# Side-chain edits at the interface between a nanobody and a bacterial HTH cro/C1-type domain

## The target surface under the binder

The nanobody covers a patch of the target built from helices and the loops beside them. The target is an HTH cro/C1-type domain-containing protein from Bacteria, and domains of this family typically bind DNA. The patch mixes oily side chains with acidic and basic ones, and glycines leave parts of it low. All structures and all judgments of binding given here were computed; none was measured in an experiment.

Target sequence: MKDLNVAIDINKGMLGVINDMNELNFVDGIKTLNKLYGVTLKALARHTGINYSTLRCMCNTEDKCISNANCREAIQNLKVIYISK

Starting nanobody sequence: QVQLQESGGGLVQPGGSLRLSCAASGFTISLATIGWFRQAPGKEREFVAASKWFLGTTNYADSVKGRFTISTDNAKNTVYLQMNSLNSGDTAVYYCAAGHVILSGPYRADRYSYWGQGTQVTVSS

Predicted complex (target, then binder):
Amino acid sequence: MKDLNVAIDINKGMLGVINDMNELNFVDGIKTLNKLYGVTLKALARHTGINYSTLRCMCNTEDKCISNANCREAIQNLKVIYISK
Amino acid sequence: QVQLQESGGGLVQPGGSLRLSCAASGFTISLATIGWFRQAPGKEREFVAASKWFLGTTNYADSVKGRFTISTDNAKNTVYLQMNSLNSGDTAVYYCAAGHVILSGPYRADRYSYWGQGTQVTVSS
Repeated sequence: MKDLNVAIDINKGMLGVINDMNELNFVDGIKTLNKLYGVTLKALARHTGINYSTLRCMCNTEDKCISNANCREAIQNLKVIYISK
Repeated sequence: QVQLQESGGGLVQPGGSLRLSCAASGFTISLATIGWFRQAPGKEREFVAASKWFLGTTNYADSVKGRFTISTDNAKNTVYLQMNSLNSGDTAVYYCAAGHVILSGPYRADRYSYWGQGTQVTVSS
């Protein structure tokens, strides 16, 4: 049997990750949203304003690939889309 | 229904070792943050260790770093806490806890939604 309790909590997990994100854990946050919660890199690019290729670089190299200021802006954009609705 | 069951506690001499187990049901441990906490009589619950298998990261309290090791067996949906070089300060009830992926602050008990009933570890000569 699939673990329906974890599946039912997907939105709670996504909101928790987005609320946790900062400049220091940004890559872990993006990887978790993409690879665990299934947010495509195309959707992340659209929602954060970060180019698709830059997000792919982050996930493959674990290097942030952007400035701390751009990370903060991206996090704020995610919060607007997922939390303030 | 999410359930966590600890086992493996007992009486051990100083310098000894124990391995605690936390068997999970109702969710997949590889999709969660699993933490170990402990509480000695008259003290507040304190963080021991956490595992975020998906991110490949573990965290340890300074008081146990180098002595305790957290590990997982995904096939058994079970998390382990290997405790070595035990001393009297490690005497406590040990709890496992589960929550969603926690990027920061896995030491905070309020981040964990599900808790086991605890297993007693006693270190005495």

Residues are numbered sequentially along each chain, not by an antibody scheme. On the target, Val6, Ala7, Ile8, Val17 and Leu36 supply much of the oily surface, Asp9, Asp20 and Asp28 the negative charge, and Lys12, Lys31 and Lys35 the positive charge. In the starting model, the binder's CDR3 lay across several of these groups: His100 rested on target Gly13 and Gly16, and Arg111 formed a salt bridge with target Asp20. CDR1 and CDR2 covered the neighboring surface.

Each variant was compared with the parent sequence, meaning the best design up to that point.

## CDR3 beside Thr32 and Leu36

The first variant changed valine 101 to lysine. Val101, in CDR3, packed against target Thr32 and Leu36. The edit was strongly disfavored by the calculation, and the parent sequence was kept. No dependable pose emerged for the variant, so its contacts cannot be read. A likely reason is that a charged side chain suits the oily surface of Leu36 poorly.

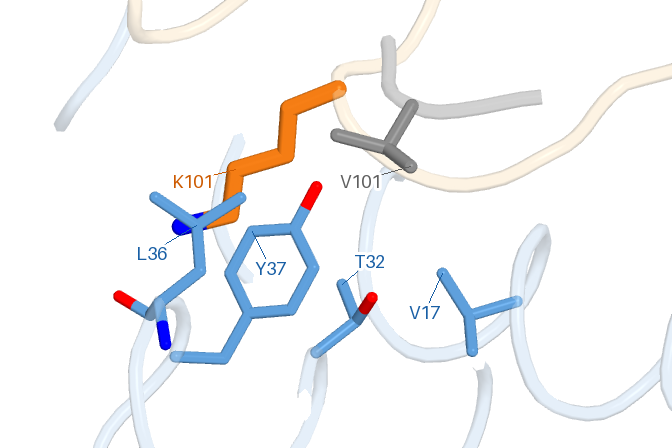
Close-up of valine 101 to lysine, with the variant laid onto the earlier design's pose and target Val17, Thr32, Leu36 and Tyr37 drawn. In every panel, a dashed line is a polar contact in that particular model; the description keeps to bonds found in a majority of the models.

## CDR1 near Val6, and a CDR2 neighbor

The next variant changed leucine 31 to glycine. Leu31, in CDR1, packed on target Val6 and Leu36. The variant scored above the parent and replaced it. Gly31 kept only a marginal contact with Leu36, so the contacts do not explain the gain; relief of crowding by the smaller residue is one possibility.

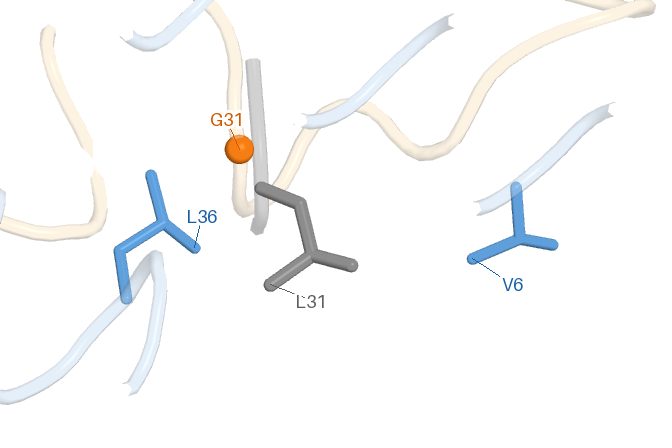
Close-up of leucine 31 to glycine, with target Val6 and Leu36 drawn.

Serine 30 to isoleucine followed, on the parent carrying Gly31. Ser30 sat in CDR1 without a steady target contact. The variant scored far below the parent and was not carried forward. It had no reliable pose, and with no earlier contact to lose, the cause remains open.

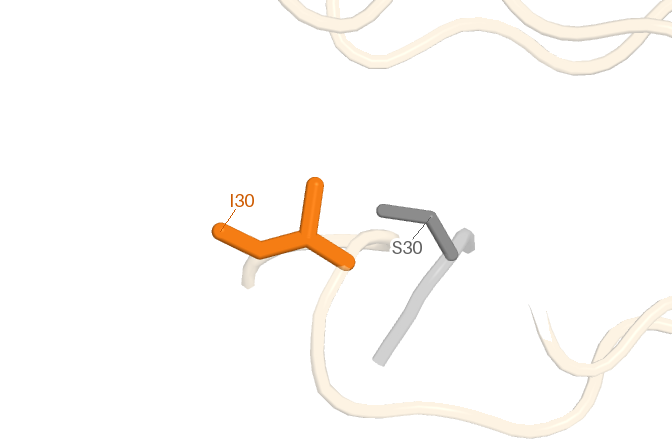
Close-up of serine 30 to isoleucine, with no target residue close enough to be drawn.

Another variant combined serine 30 to isoleucine with lysine 52 to alanine. Neither Ser30 nor Lys52, a CDR2 residue, had a steady target contact. Together the edits were favored by the calculation, and the pair entered the parent sequence. Ile30 and Ala52 still made no steady contacts, but other binder residues gained some: Val2 with target Ile8, Thr28 with Val6, and Phe54 with Lys31. Because isoleucine 30 had scored poorly beside Lys52, the change at position 52 appears to matter in its presence. Alanine 52 was never tried alone, and the contacts do not show how the two positions cooperate.

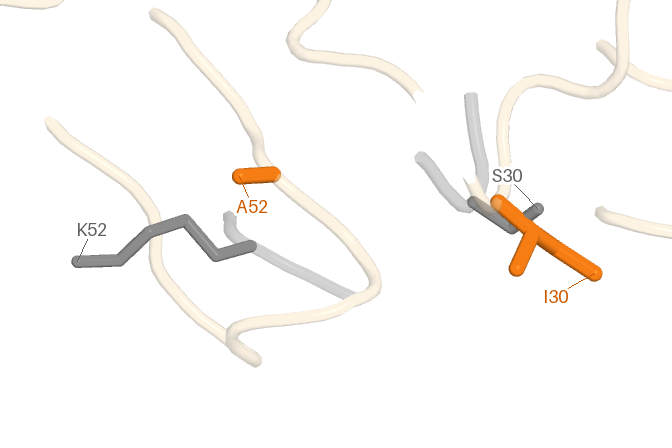
Close-up of serine 30 to isoleucine and lysine 52 to alanine, with no target residue close enough to be drawn.

## The CDR3 tip and the rim around it

Leucine 103 to glycine came next. Leu103 packed on target Val17, Asp20, Met21, Asn25 and Asp28, while its backbone hydrogen-bonded to Asp20. The edit was expected to hurt binding badly, and the parent stood. The calculation gave no trustworthy placement for Gly103. Glycine has no side chain with which to replace leucine's broad packing, which probably accounts for much of the loss.

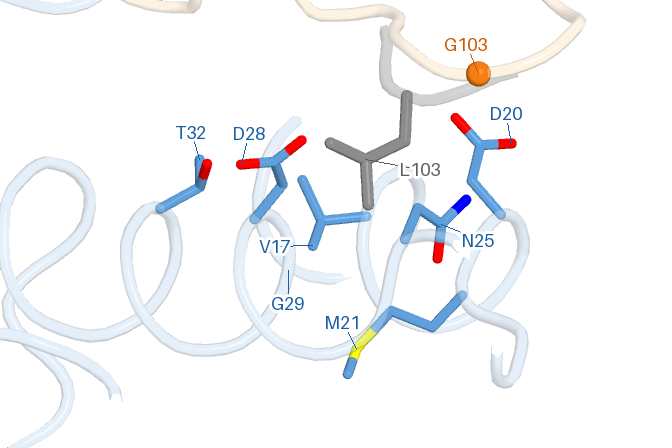
Close-up of leucine 103 to glycine, with the variant laid onto the earlier design's pose and target Val17, Asp20, Met21, Asn25, Asp28, Gly29 and Thr32 drawn.

A double variant carried phenylalanine 54 to aspartate and serine 104 to arginine. Phe54, in CDR2, packed on target Lys31, Thr32, Lys35 and Leu36. Ser104, in CDR3, packed on Asp20 and hydrogen-bonded to it through its backbone. The pair scored far below the parent, which was retained. Neither new residue could be placed with confidence. Aspartate cannot supply phenylalanine's broad oily surface, a plausible part of the problem, but the two effects were not separated.

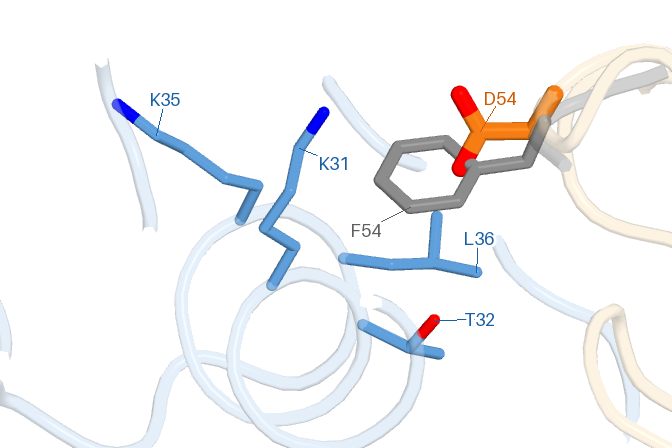
Close-up of phenylalanine 54 to aspartate, with the variant laid onto the earlier design's pose and target Lys31, Thr32, Lys35 and Leu36 drawn.

Two other CDR3 residues were then edited together: isoleucine 102 to leucine and tyrosine 114 to serine. Ile102 only grazed target Asp20, whereas Tyr114 packed on Ile8 and hydrogen-bonded to Asp9. The calculation strongly disfavored the combination, leaving the parent unchanged. With no dependable pose, no replacement contacts could be assigned. Serine's small side chain offers little to cover Ile8, a possible contributor, though the pair does not show which edit did the harm.

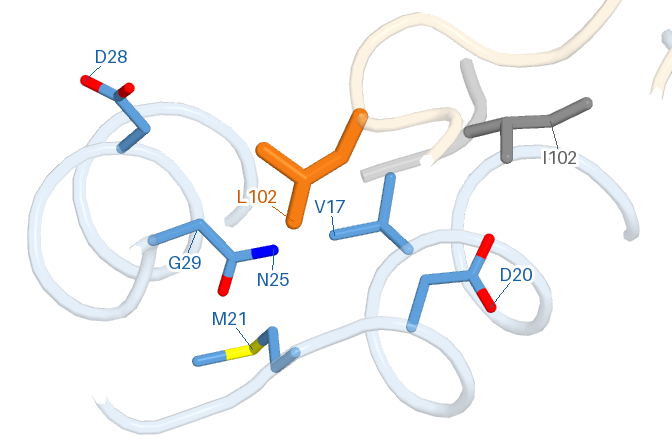
Close-up of isoleucine 102 to leucine, with target Val17, Asp20, Met21, Asn25, Asp28 and Gly29 drawn.

## Tyrosine 114 beside Ile8 and Asp9

Tyrosine 114 to valine tested this position by itself. In the parent, Tyr114 still packed on target Ile8 and hydrogen-bonded to Asp9. The variant scored far below the parent and was set aside. Its modelled pose shifted, and Val114 had no steady target contact. Binder Val2 moved its packing from Ile8 to Ala7, while Thr28 lost Val6 and Phe54 lost Lys31. Valine is oily but smaller, and it lacks tyrosine's hydroxyl, so it probably could not meet both Ile8 and Asp9.

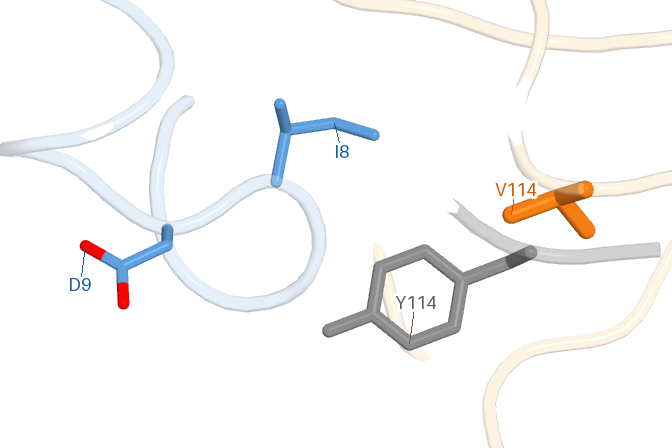
Close-up of tyrosine 114 to valine, with target Ile8 and Asp9 drawn.

The following variant joined glycine 99 to arginine with serine 104 to isoleucine, both in CDR3. Gly99 made only a slight contact with target Ile8; Ser104 packed on Asp20 and held its backbone hydrogen bond there. Binding was predicted to suffer greatly, and the parent remained in place. Neither Arg99 nor Ile104 had a reliable placement. Arginine's much greater bulk may have been hard to fit where glycine had been, but the edits cannot be judged separately.

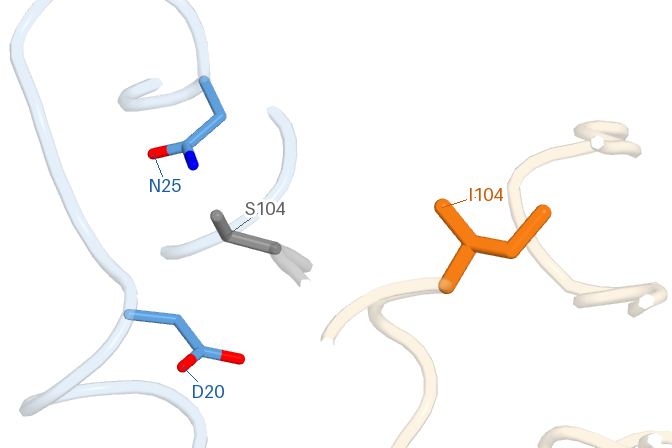
Close-up of serine 104 to isoleucine, with the variant laid onto the earlier design's pose and target Asp20 and Asn25 drawn.

Threonine 28 to asparagine was paired with tyrosine 114 to histidine. Thr28, in CDR1, packed on target Val6, and Tyr114 had its contacts with Ile8 and Asp9. This variant scored below the parent, though by less than the large drops already described, and was not adopted. Asn28 kept the packing on Val6, but His114 hardly reached Ile8. Val2 lost its contact with Ile8, and binder Ser113 lost its hydrogen bonds to Asp9 and Lys12. The contact losses center on the region around position 114, consistent with histidine being a weaker substitute for tyrosine, yet the pairing leaves this unproven.

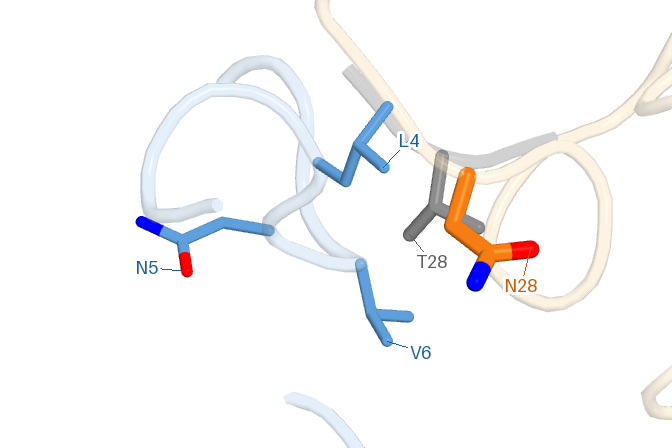
Close-up of threonine 28 to asparagine, with target Leu4, Asn5 and Val6 drawn.

## CDR1 and CDR2 along the oily face

Glycine 31 to isoleucine was combined with valine 101 to glutamine. Gly31 lightly touched target Ala7, Ile8, Leu36 and Tyr37. Val101 packed on Thr32 and Leu36, with a backbone hydrogen bond to Tyr37. The pair was heavily disfavored by the calculation, and the parent was kept. Ile31 made only light contacts, with Asn5, Ile8, Leu36 and Tyr37, while Gln101 retained every listed contact of Val101. Elsewhere, His100 gained Ile8 and Asp9, and the Tyr114 side chain hydrogen-bonded to the backbone of Ala7. Contacts were lost between Val2 and Ile8, Thr28 and Val6, and Phe54 and Thr32. Isoleucine's added bulk may have disturbed this region, but glutamine's share is unknown.

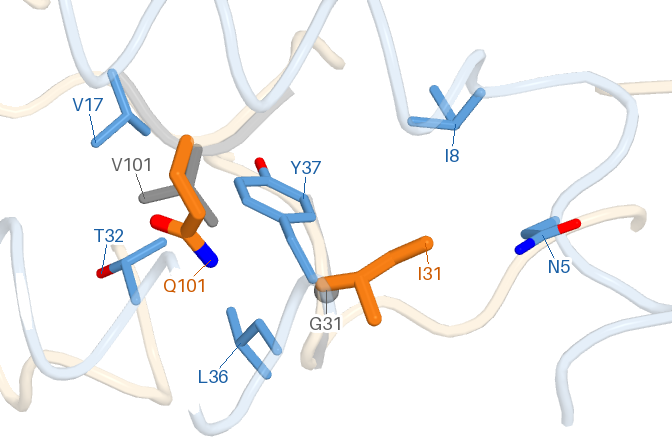
Close-up of valine 101 to glutamine and glycine 31 to isoleucine, with target Asn5, Ile8, Val17, Thr32, Leu36 and Tyr37 drawn.

Phenylalanine 27 to leucine was then tried with isoleucine 102 to proline. Phe27, in CDR1, packed on target Ile8, while Ile102 in CDR3 only brushed Asp20. Together they scored far below the parent, which stayed in use. No dependable pose was available for either residue. Proline restricts the backbone and could have disturbed CDR3, but the contribution of leucine 27 cannot be excluded.

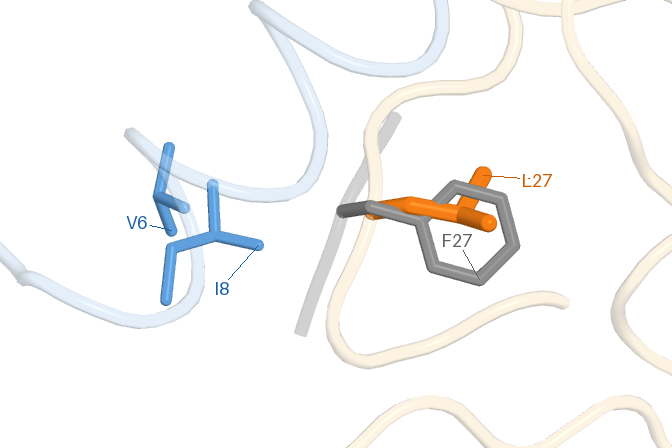
Close-up of phenylalanine 27 to leucine, with target Val6 and Ile8 drawn.

Leucine 27 appeared again, this time with phenylalanine 54 to aspartate. The parent residues packed on separate areas: Phe27 on target Ile8, and Phe54 on Lys31, Thr32, Lys35 and Leu36. The calculation again placed the variant far below the parent, and neither edit was carried forward. It yielded no reliable pose. Both edits removed an aromatic ring, a likely loss of packing surface, but their effects remain entangled.

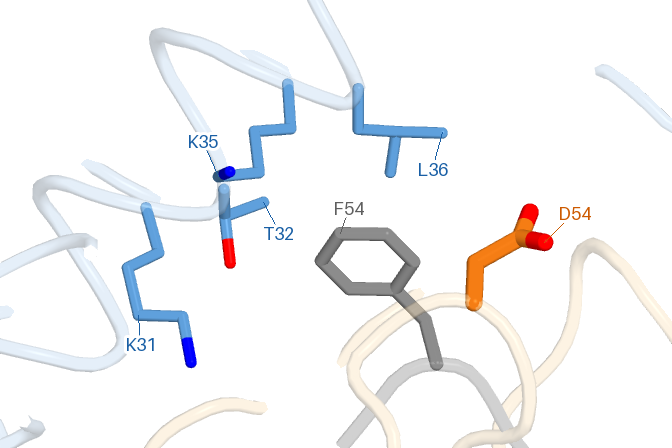
Close-up of phenylalanine 54 to aspartate, with target Lys31, Thr32, Lys35 and Leu36 drawn.

Leucine 55 to lysine was a single edit in CDR2. Leu55 packed on target Asp28. Despite the opposite charge now facing that aspartate, the variant was expected to bind much less well, and the parent was retained. Lys55 kept the packing and added a salt bridge with Asp28. Phe54 gained Asp28 but lost Lys31 and Lys35; Trp53 gained Leu36, Val101 gained Val17, and Val2 lost Ile8. The new charge pair perhaps did not repay the disturbed packing around it.

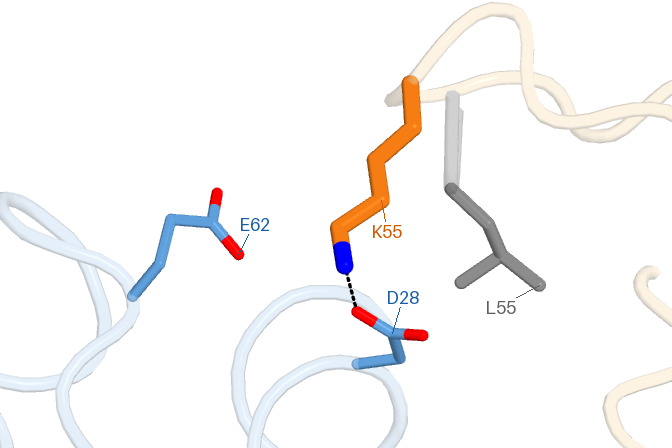
Close-up of leucine 55 to lysine, with the old binder laid onto the new pose and target Asp28 and Glu62 drawn.

Phenylalanine 27 to threonine and glycine 31 to tyrosine changed CDR1 at two places. Phe27 packed on target Ile8, and Gly31 lightly touched Ala7, Ile8, Leu36 and Tyr37. The variant scored far below the parent and was dropped. Thr27 packed on Ala7 instead of Ile8, and Tyr31 packed on Leu36. Val2 likewise exchanged Ile8 for Ala7, Thr28 lost Val6, and Val101 lost its backbone hydrogen bond to Tyr37. The Tyr114 side chain gained a hydrogen bond to the backbone of Ala7. Threonine's smaller, more polar side chain may suit Ile8 less well than phenylalanine, although tyrosine 31 could also have contributed.

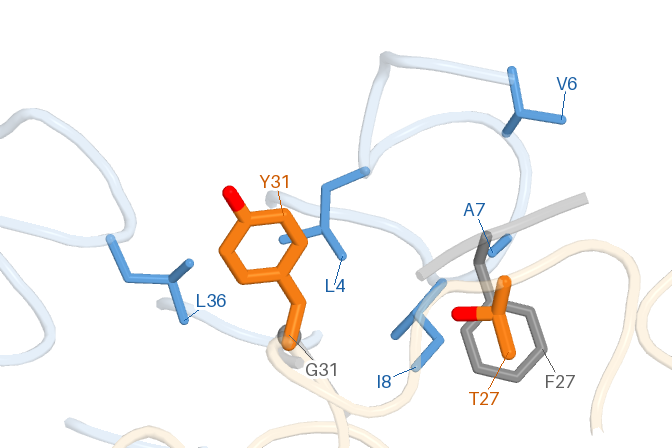
Close-up of glycine 31 to tyrosine and phenylalanine 27 to threonine, with target Leu4, Val6, Ala7, Ile8 and Leu36 drawn.

Phenylalanine 54 to leucine was paired with glycine 99 to methionine. Phe54 covered target Lys31, Thr32, Lys35 and Leu36, while Gly99 just touched Ile8. The combination was strongly disfavored by the calculation, and the parent sequence did not change. Neither Leu54 nor Met99 was placed with confidence. Leucine remains oily but lacks the aromatic ring, which may matter here; the added bulk at position 99 is an equally open explanation.

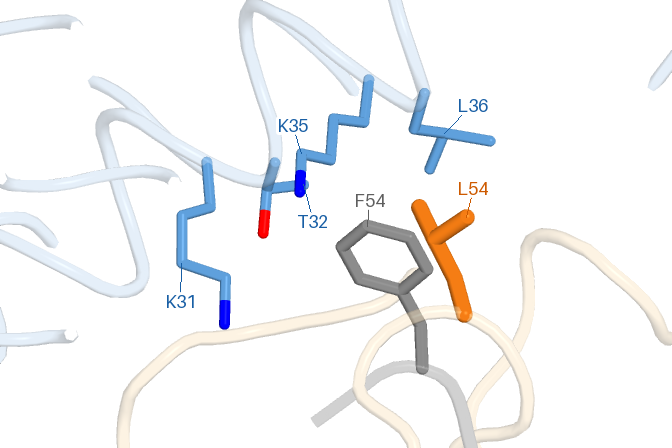
Close-up of phenylalanine 54 to leucine, with target Lys31, Thr32, Lys35 and Leu36 drawn.

## Leucine 103 and threonine 28

Threonine 28 to isoleucine was joined with leucine 103 to valine. Thr28 packed on target Val6. Leu103 packed on Val17, Asp20, Met21, Asn25 and Asp28 and formed its backbone hydrogen bond to Asp20. The pair scored far below the parent and was rejected. Ile28 packed on Leu4 and Val6 and formed a backbone-to-backbone hydrogen bond with Asn5. Val103, however, kept only Val17 and Asn25, without the bond to Asp20. Val2 also lost Ile8, and Phe54 lost Lys31. Valine's shorter side chain probably covers too little of the surface beneath position 103, though isoleucine 28 was not tested separately.

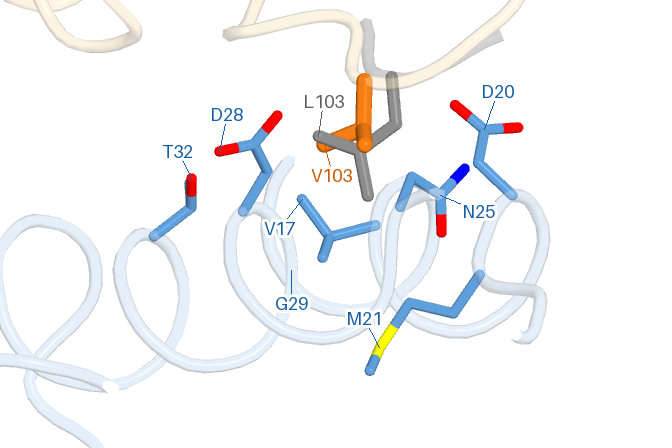
Close-up of leucine 103 to valine, with target Val17, Asp20, Met21, Asn25, Asp28, Gly29 and Thr32 drawn.

Leucine 103 to serine changed the same CDR3 position alone. The parent leucine still had its wide packing and its backbone bond to target Asp20. Binding was predicted to fall sharply, and leucine was kept. The calculation gave Ser103 no dependable position. A small, polar side chain is likely a poor replacement for leucine's oily bulk.

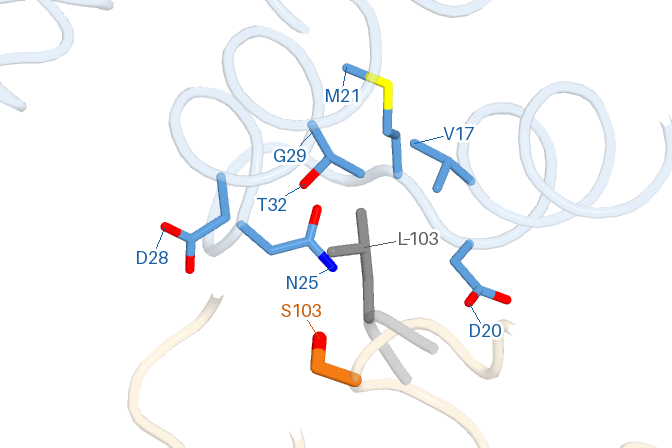
Close-up of leucine 103 to serine, with the variant laid onto the earlier design's pose and target Val17, Asp20, Met21, Asn25, Asp28, Gly29 and Thr32 drawn.

Threonine 28 to glutamine was combined with threonine 57 to serine. Thr28 packed on target Val6; Thr57, in CDR2, had no steady target contact. The variant was favored by the calculation and became the new parent. Gln28 kept Val6 and formed a backbone-to-backbone hydrogen bond with Asn5, while Ser57 still made no steady contact. The added bond may have helped, but it also occurred with isoleucine 28 in a disfavored pair, so it does not guarantee a gain. The separate effect of serine 57 is unknown.

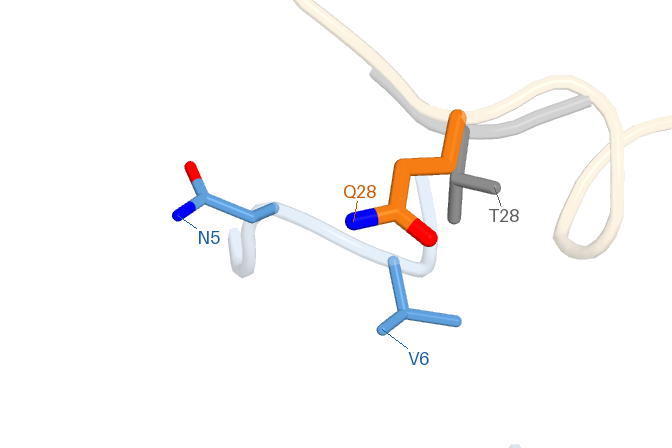
Close-up of threonine 28 to glutamine, with target Asn5 and Val6 drawn.

## The resulting interface

That last variant was the best design overall. It carried glutamine 28, isoleucine 30, glycine 31, alanine 52 and serine 57, and was predicted to be far better than the starting nanobody. Its modelled interface earned only moderate confidence.

Final nanobody sequence: QVQLQESGGGLVQPGGSLRLSCAASGFQIIGATIGWFRQAPGKEREFVAASAWFLGSTNYADSVKGRFTISTDNAKNTVYLQMNSLNSGDTAVYYCAAGHVILSGPYRADRYSYWGQGTQVTVSS

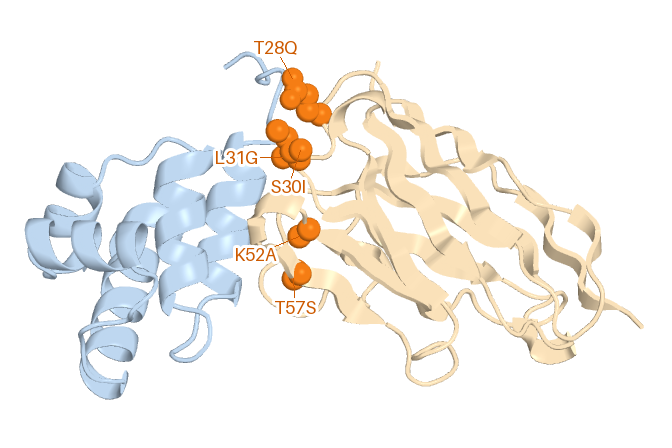
The whole final complex, with the target in pale blue, the binder in pale orange and the side chains that differ from the start shown as orange spheres.

## What this target wants from a binder

The predictions most clearly favored leucine at binder position 103, where its oily side chain spanned Val17, Asp20, Met21, Asn25 and Asp28. Glycine and serine each scored far lower as single edits, and valine did so in a pair. Position 101 favored a compact, oily valine against Thr32 and Leu36. Lysine alone was strongly disfavored; glutamine also fared badly, but only alongside another edit.

Tyrosine was favored at position 114, where it could pack on Ile8 and hydrogen-bond to Asp9. Valine alone was a large step down, while serine and histidine were disfavored in pairs. Leucine 55 was preferred to lysine even though lysine formed a salt bridge with Asp28: a new charge pair should not be bought with lost packing.

Aromatic residues at positions 27 and 54 are sensible to keep, against Ile8 and the Lys31-to-Leu36 surface respectively. Their replacements were always tested in pairs, so this advice is less certain. In CDR1, glycine 31 was favored over leucine, and isoleucine and tyrosine there appeared only in disfavored pairs. Isoleucine 30 was favored with alanine 52 but not with lysine 52, which argues for choosing those two residues together. Glutamine 28 was favored alongside serine 57, without proof of which mattered.

The final model also kept His100 against Lys12, Gly13 and Gly16, and Arg111 in its salt bridge with Asp20. Neither was varied, so their importance is inferred from contacts alone. Overall, the predictions favor preserving the oily and aromatic anchors, keeping position 31 small, and avoiding charged or shortened side chains where broad packing is needed.